Q: The target is a DUF5348 domain-containing protein from Bacillota.

Target sequence: MFGILIFNGDRPDIALEDGTLYGGLHCGDCFRYYADGWLHVRLEYNEDEWVLVCHENPIPIKYGTQVNL

Starting antibody Fv: VH: EVQLEESGGGLVTPGGSLRLSCAASGYTFSKSGMSWVRQTPEKRLEWVAFISHDGSSKSYPDTVKGRFTISRDDAKNTLYLQMSSLQSEDTAMYYCTRVGFVDGGYWGRGTTLTVSS VL: QAVVTQESALTTSPGETVTLTCRSSTGAIVDGLVVNWVQEKPDHLFTGLIGAFGKREAGVPVRFSGSLIGGKAALTITGAQTEDEAIYFCALLLRGVWVFGGGTKLTVL

Co-folded model of the target and the binder:
């Protein structure tokens, strides 16, 4: 299911294409993330920010980006 | 063109019940979450209910929780708000909305509920 | 409980740029939060203007733009028109709950 990555006030979340919310993403959650092609990423939280990890490399979250579950 | 038309408002005494309806057209109703938003006589907007596209998720603020029930009938393209235990503070213009995350939403013209002795 | 605060009233003139702001009691409005802007005209005519990430609704004039500035959400009208006289509400989606501001009455003289 496709959606866009948002911040819900507490954690990253997904606004799904049907107008509903995924309900909050958690550390270790994996999904596909579009950045000049689909990447497989894992959500993690460091001391004071949420990050995505792709092949063990951190990438910054760009909210508004298309995702697929 | 998206159109939302509310009906069923009226005058109710405190403690009474009323059901609002919203007829939707111009989009695929069954694929969208829907909300009720009210505007009080003081002109404040308050969200009062949300229902997911398939009806599996419903949410309410504490001010109406337990008294209001949102529902939908996709075969009739109709959204409902069942209200009970009505209080004078529930007096408002009630709007049916399709408030989306990627768009600014569509609003009906509203239906008036007055709760008065 | 989050409280969303807006200017109660602003006055501008045709052709001027005006910015309306929206602030949350729970902290800065940070990147990624969903902010919607809605216009109310007489009588009870509500129109969605701006959705998530500053996306303008179909048919909304390009003079309306949404952004984040200094921890606040902002609606900017570049080159205000007399028909822009209205009440403008922001709404934040916080943990699945829509929280509306008190509205800003914009007067265009």
């Amino acid at each position: 299911m496709f959606g866009i990555l948002i911040f819900n006030g507490d954690r990253p979340d997904i606004a799904l294409e049907d107008g509903t919310l995924y309900g909050g993403l958690h550390c270790g959650d994996c999904f596909r993330y579009y950045a000049d092609g689909w990447l497989h990423v894992r959500l993690e939280y460091n001391e004071d920010e949420w990050v995505l990890v792709c092949h063990e490399n951190p990438i910054p979250i760009k909210y508004g980006t298309q995702v697929n579950l | 063109e998206v159109q939302l038309e509310e009906s069923g408002g009226g005058l109710v005494t405190p403690g009474g019940s009323l059901r609002l309806s919203c007829a939707a057209s111009g989009y695929t109703f069954s694929k969208s979450g829907m909300s009720w938003v009210r505007q009080t006589p003081e002109k404040r907007l308050e969200w009062v209910a949300f229902i997911s596209h398939d009806g599996s998720s419903k949410s309410y603020p504490d001010t109406v929780k337990g008294r209001f029930t949102i529902s939908r009938d996709d075969a009739k393209n109709t959204l409902y708000l069942q209200m009970s235990s009505l209080q004078s503070e529930d007096t408002a213009m009630y709007y049916c909305t399709r408030v989306g995350f990627v768009d600014g939403g569509y609003w009906g013209r509203g239906t008036t509920l007055t709760v008065s002795s | 409980q989050a409280v969303v605060t807006q200017e109660s009233a602003l006055t501008t003139s045709p052709g001027e740029t005006v910015t309306l702001t929206c602030r949350s009691s729970t902290g800065a409005i940070v990147d990624g939060l969903v902010v919607n802007w809605v216009q109310e005209k007489p009588d009870h005519l509500f129109t969605g203007l701006i959705g998530a990430f500053g996306k303008r609704e179909a048919g909304v004039p390009v003079r309306f733009s949404g952004s984040l500035i200094g921890g606040k959400a902002a609606l900017t009208i570049t080159g205000a028109q007399t028909e822009d006289e209205a009440i403008y509400f922001c709404a934040l989606l916080l943990r699945g709950v829509w929280v509306f501001g008190g509205g800003t009455k914009l007067t265009v003289l």

A: All structures and binding outcomes here are computed, not measured.

Q: Numbering each chain sequentially, what does VL F53W do? The phenylalanine packs against target I4, I6, Y63 and G64.

A: It is predicted to destabilize the complex. Tryptophan touches the same residues, so the contacts don't explain the loss. The start remains the running best.

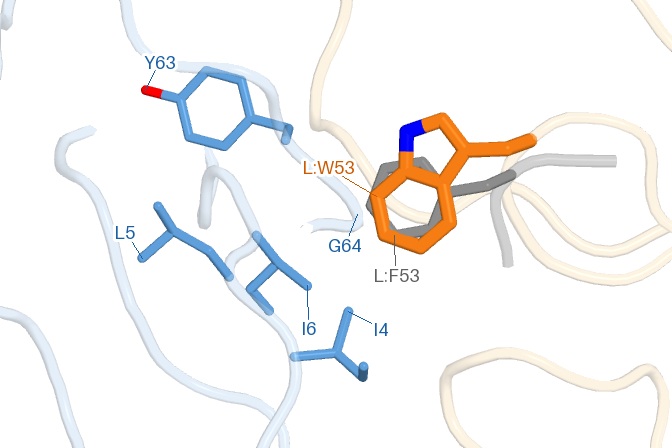
VL F53W by target I4, I6, Y63 and G64, with the old side chain gray, the new orange and the target blue. In every panel, a dashed line is a polar contact in that particular model; only those that persist from model to model count as bonds in the text.

Q: And VH F101Y + VL G32Y? F101 lies against target A15, G19, T20 and L21, while G32 hydrogen-bonds to F7, backbone to backbone.

A: Computed binding goes down sharply, and the pair is dropped. No reliable pose emerges, so neither tyrosine's contacts can be described.

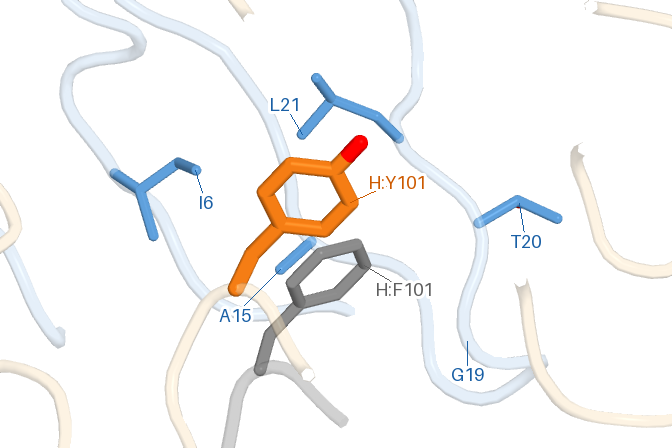
VH F101Y near target A15, G19, T20 and L21.

Q: VL R95 has a backbone hydrogen bond with target N8 and rests against D10. What about R95G?

A: The modelled interface deteriorates, so arginine stays. The backbone bond survives, but the D10 contact goes, suggesting that the long, positive side chain helps beside this acidic residue.

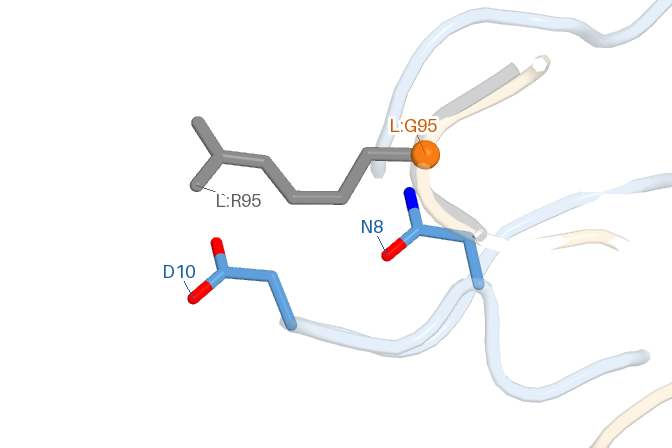
VL R95G beside target N8 and D10.

Q: Next is VH H53F + VL G32R. H53 packs and hydrogen-bonds with target D18, and G32 bonds to F7.

A: This is expected to be a much weaker binder and is discarded. Phenylalanine still touches D18 but cannot hydrogen-bond through its ring; arginine meets F7 and Y63 without the backbone bond. Either loss could matter.

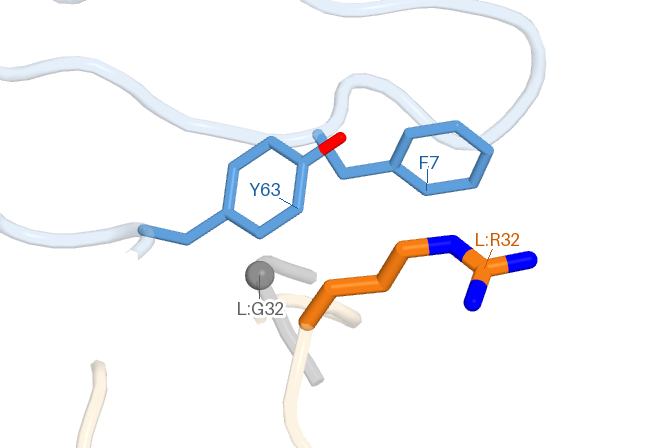
VL G32R beside target F7 and Y63.

Q: VH V102, in CDR-H3, only grazes target I4. How does V102L fare?

A: Computed binding goes up, making this the running best. Leucine packs against I4 and A15, its extra reach probably burying more nonpolar surface.

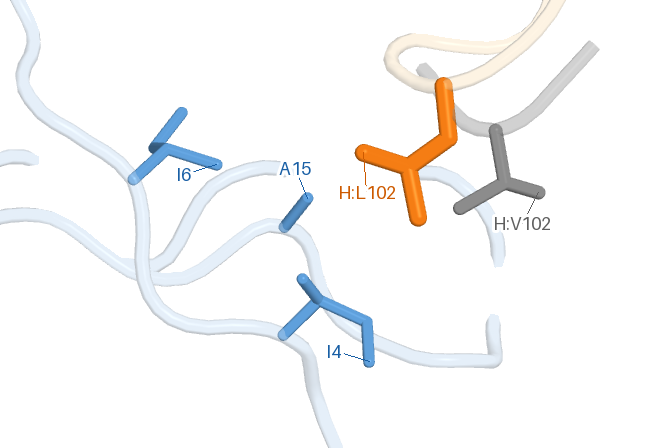
VH V102L near target I4, I6 and A15.

Q: Then VH F101W + VH G104L? F101 now touches target G19, T20 and L21; G104 has no consistent contact.

A: The pair is predicted to stabilize the complex and is carried forward. W101 lies against G3, I4, L16 and E17, with a backbone hydrogen bond to E17. The interface shifts: VH G33 bonds to D18's backbone and VH F50 meets D18 and G19, while VH H53 loses its bond to D18's backbone and VH L102 leaves I4. L104 makes no lasting contact, though an indirect contribution remains possible.

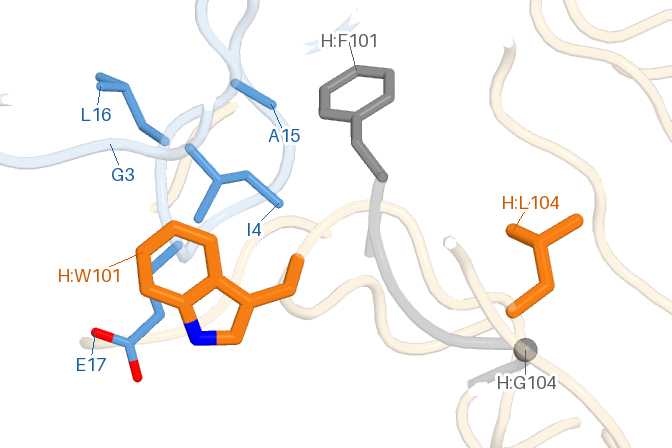
VH F101W + G104L near target G3, I4, A15, L16 and E17, with the old binder overlaid on the new pose.

Q: What about VL V34L + VL L94Y? V34 sits against target I6, and L94 brushes N8 and G9.

A: The modelled interface deteriorates, and neither is kept. L34 still touches I6 and Y94 packs against G9, but VH F50 loses D18. The added bulk may nudge the binder aside.

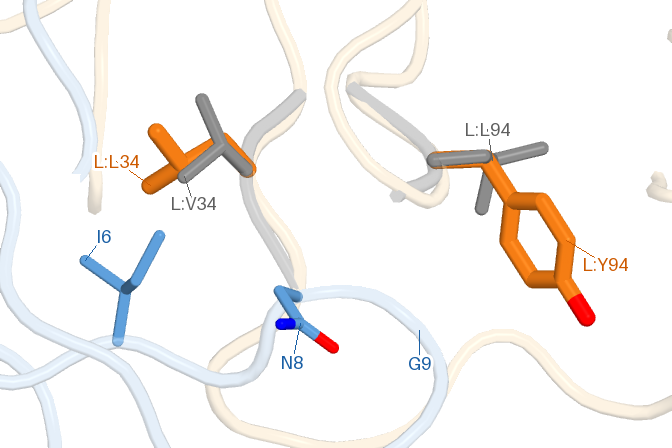
VL V34L + L94Y near target I6, N8 and G9.

Q: Now VH G100W + VH L102V. G100 hardly reaches target E17, while L102 now contacts I6, A15, G19 and L21.

A: This is expected to be a stronger binder and becomes the running best. W100 packs against E17, the restored valine recedes, and VH W101 gains A15 and a backbone bond to G19. The smaller residue may let W101 settle, but the substitutions' effects cannot be separated.

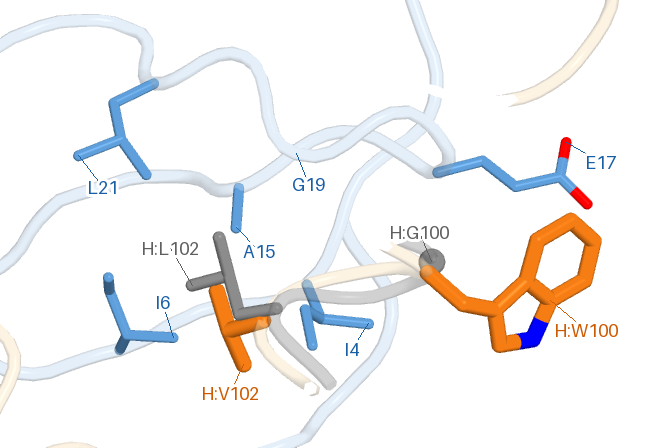
VH G100W + L102V near target I4, A15, E17, G19 and L21.

Q: With VH W100 against target E17, what does W100R do?

A: Computed binding is about level, so tryptophan stays. Arginine forms a salt bridge with E17, while VH W101 loses A15. Charge pairing and aromatic packing seem to serve similarly here.

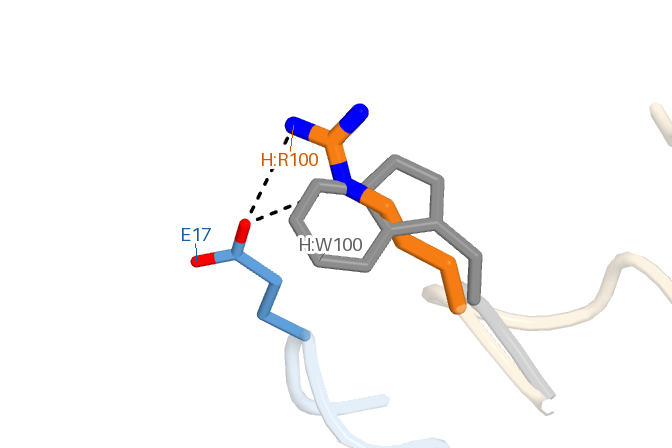
VH W100R beside target E17.

Q: And VH S52K + VL G32F? S52 skims target D18 and T20; G32 has its bond to F7.

A: They are predicted to destabilize the complex severely and are dropped. Lysine gains a salt bridge to D18 and a hydrogen bond to T20. Phenylalanine touches F7 and Y63, but the backbone bonds to F7 and from VH W101 to G19 vanish, perhaps outweighing those gains.

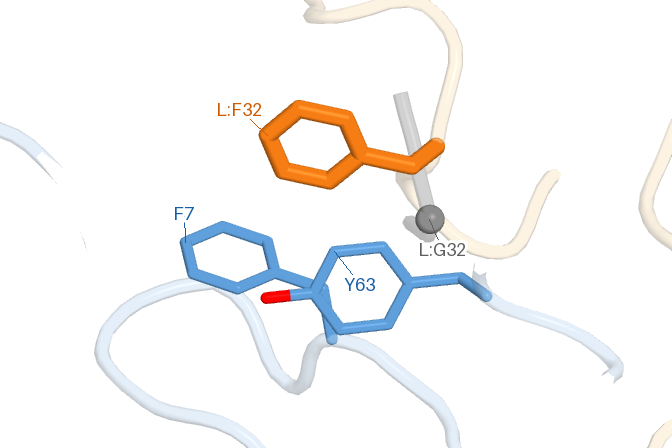
VL G32F beside target F7 and Y63.

Q: VL L33 contacts target F7 and N8. What happens with L33Y?

A: The modelled interface holds steady, and leucine is retained. Tyrosine touches F7 and G9 while VL V30 loses F7, apparently an even trade.

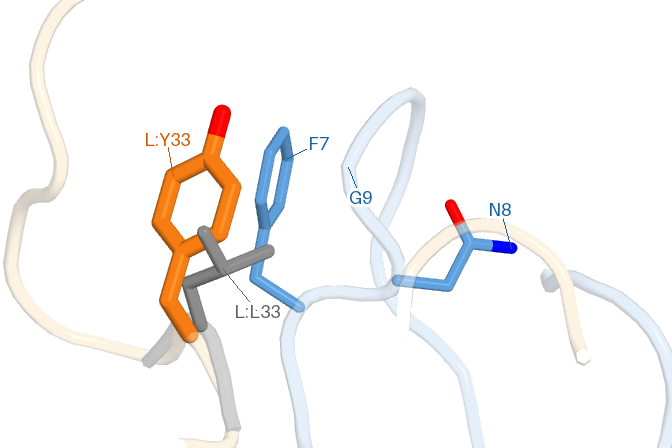
VL L33Y near target F7, N8 and G9.

Q: What about VH S52K + VL G32N, again starting from light contact with target D18 and T20 and the bond to F7?

A: Computed binding goes down steeply; the running best stands. Lysine engages D18 and T20 as before, asparagine meets Y63, and VL R95 forms a salt bridge with D10. The same backbone bonds disappear, suggesting salt bridges cannot replace them.

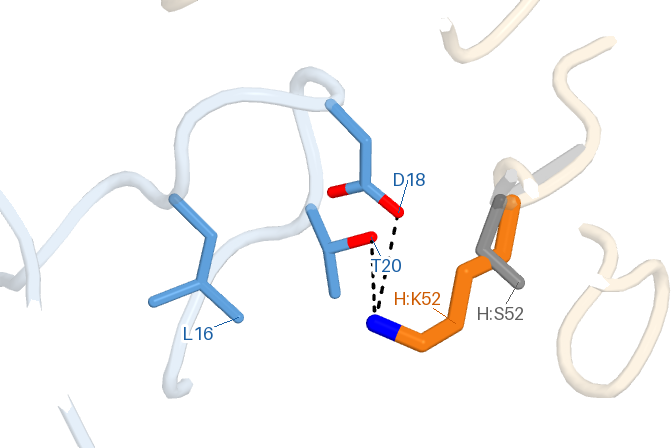
VH S52K near target L16, D18 and T20.

Q: Next, VL G32D + VL F53M? G32 bonds to target F7, and F53 now covers I6, Y63 and G64.

A: The result is expected to be a weaker binder and is set aside. Aspartate touches Y63 without bonding to F7, and methionine loses I6. Both plausibly loosen the hold on that strand.

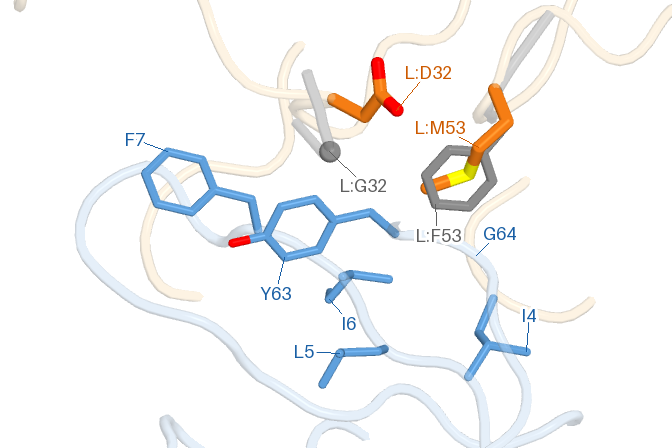
VL G32D + F53M near target I6, F7, Y63 and G64.

Q: How does VL G32A + VL L33D fare? Both old residues meet target F7, and L33 also touches N8.

A: The modelled interface deteriorates badly, so neither stays. Alanine touches F7 and Y63 but lacks the backbone bond, and VH W101 loses its bond to G19. Aspartate scarcely reaches F7; its charge probably suits that ring poorly. New bonds from VL R95 to D10 and VL G96 to N8 don't compensate.

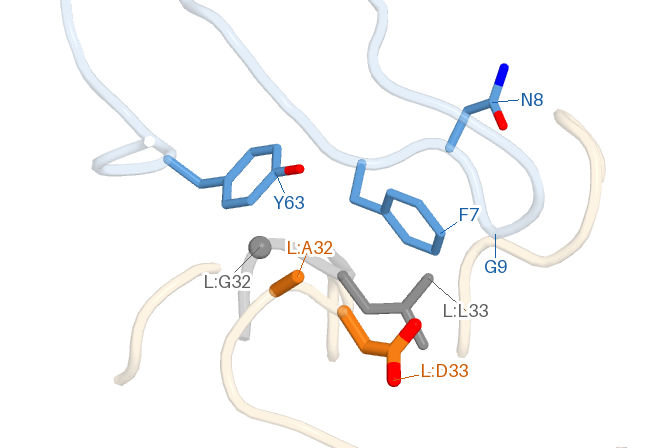
VL G32A + L33D near target F7, N8, G9 and Y63.

Q: And VH S57P + VL L33Y? S57 grazes target T20, while L33 meets F7 and N8.

A: Computed binding hardly moves, and the running best is unchanged. Proline packs against T20, and tyrosine repeats its earlier trade. Since L33Y alone is neutral, proline seems to add little.

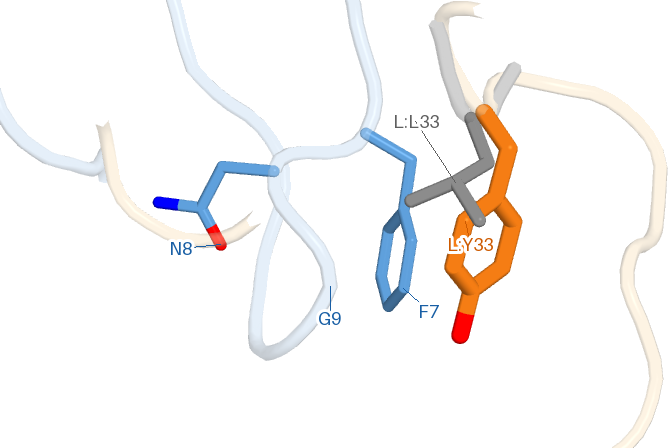
VL L33Y beside target F7, N8 and G9.

Q: What of VL L33I + VL L94I? L33 touches target F7 and N8, and L94 brushes N8 and G9.

A: Predicted stability is about the same, so both leucines remain. I33 keeps F7, and I94 only skims N8. These similar nonpolar side chains appear interchangeable here.

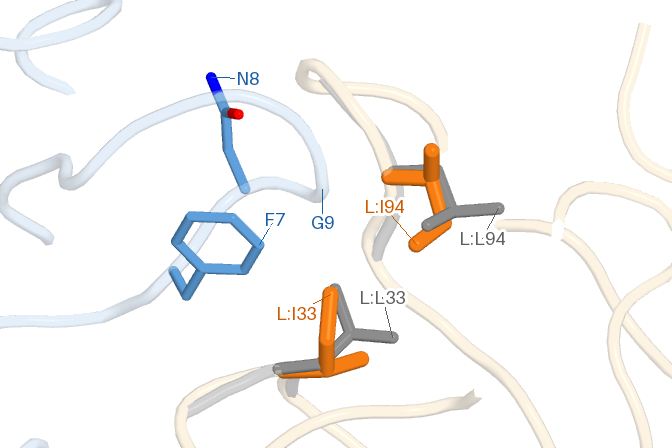
VL L33I + L94I near target F7, N8 and G9.

Q: Then VL G32S + VL R95N? Their backbones bond to target F7 and N8 respectively, and R95 touches D10.

A: The pair is predicted to destabilize the complex and is dropped. Both bonds persist, and serine packs against F7 and Y63, but the D10 contact and VH W101's bond to G19 go. Given R95G, losing arginine could account for this.

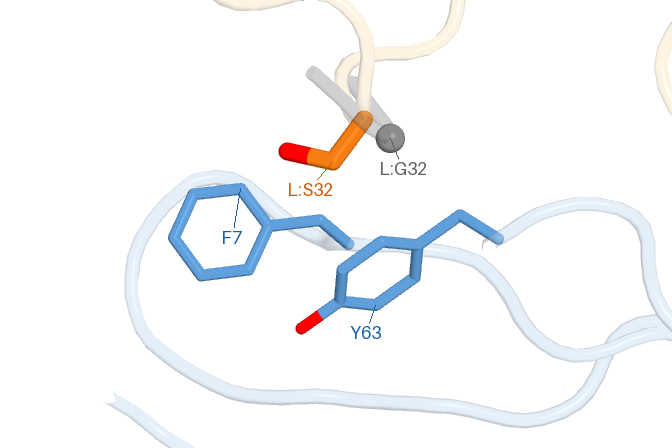
VL G32S beside target F7 and Y63.

Q: What about VH F50I + VL F53I? F50 lies against target G19 and T20, and F53 against I6, Y63 and G64.

A: Computed binding goes down heavily, and both rings stay. I50 barely reaches G19, I53 keeps only G64, and VH W101 loses its bond to G19, though VH V99 and V102 move closer. Isoleucine probably cannot cover what the flat rings do.

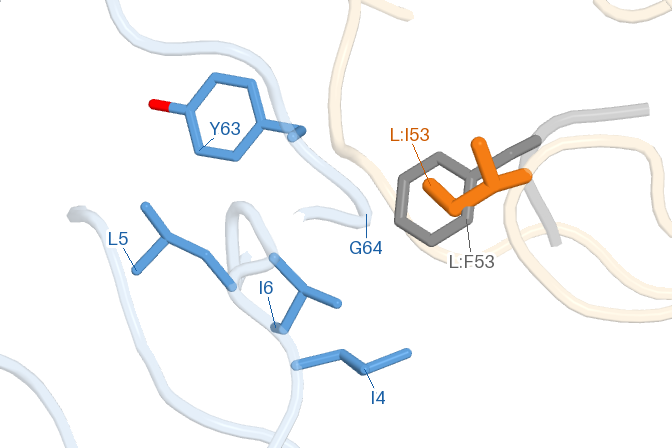
VL F53I near target I4, I6, Y63 and G64.

Q: Which design is best overall?

A: The one carrying VH G100W + F101W + G104L. It has a confidently modelled interface and is expected to be a much stronger binder than the start.

Its sequence: VH: EVQLEESGGGLVTPGGSLRLSCAASGYTFSKSGMSWVRQTPEKRLEWVAFISHDGSSKSYPDTVKGRFTISRDDAKNTLYLQMSSLQSEDTAMYYCTRVWWVDLGYWGRGTTLTVSS VL: QAVVTQESALTTSPGETVTLTCRSSTGAIVDGLVVNWVQEKPDHLFTGLIGAFGKREAGVPVRFSGSLIGGKAALTITGAQTEDEAIYFCALLLRGVWVFGGGTKLTVL

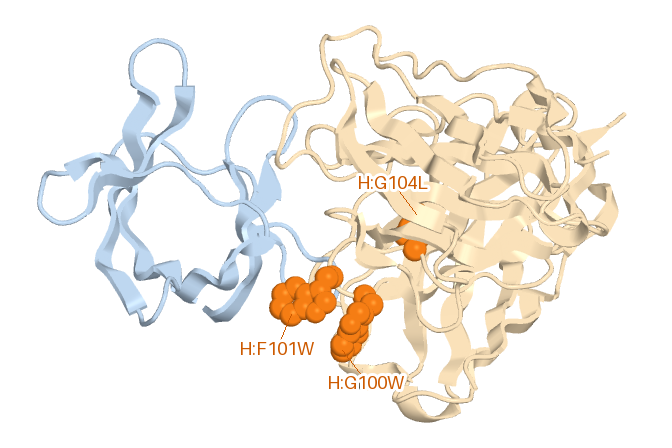
The final complex, target pale blue and binder pale orange, with side chains that differ from the start as orange spheres.

Q: What does this target want from a binder?

A: The predictions favor broad packing supported by backbone hydrogen bonds. In VH, that means tryptophan at 101, spanning target G3, I4 and A15 to E17 and bonding to E17 and G19, with tryptophan or arginine at 100 facing E17. G33 and H53 hydrogen-bond to D18, and F50 covers G19 and T20.

In VL, they favor phenylalanine at 53 against I6, Y63 and G64, arginine at 95 by N8 and D10, and leucine, isoleucine or tyrosine at 33 against F7. Glycine looks safest at 32: every step replacing it lowers computed binding, although always alongside another substitution. Avoid resizing VL F53, shortening VL R95, or gaining salt bridges at the expense of backbone bonds.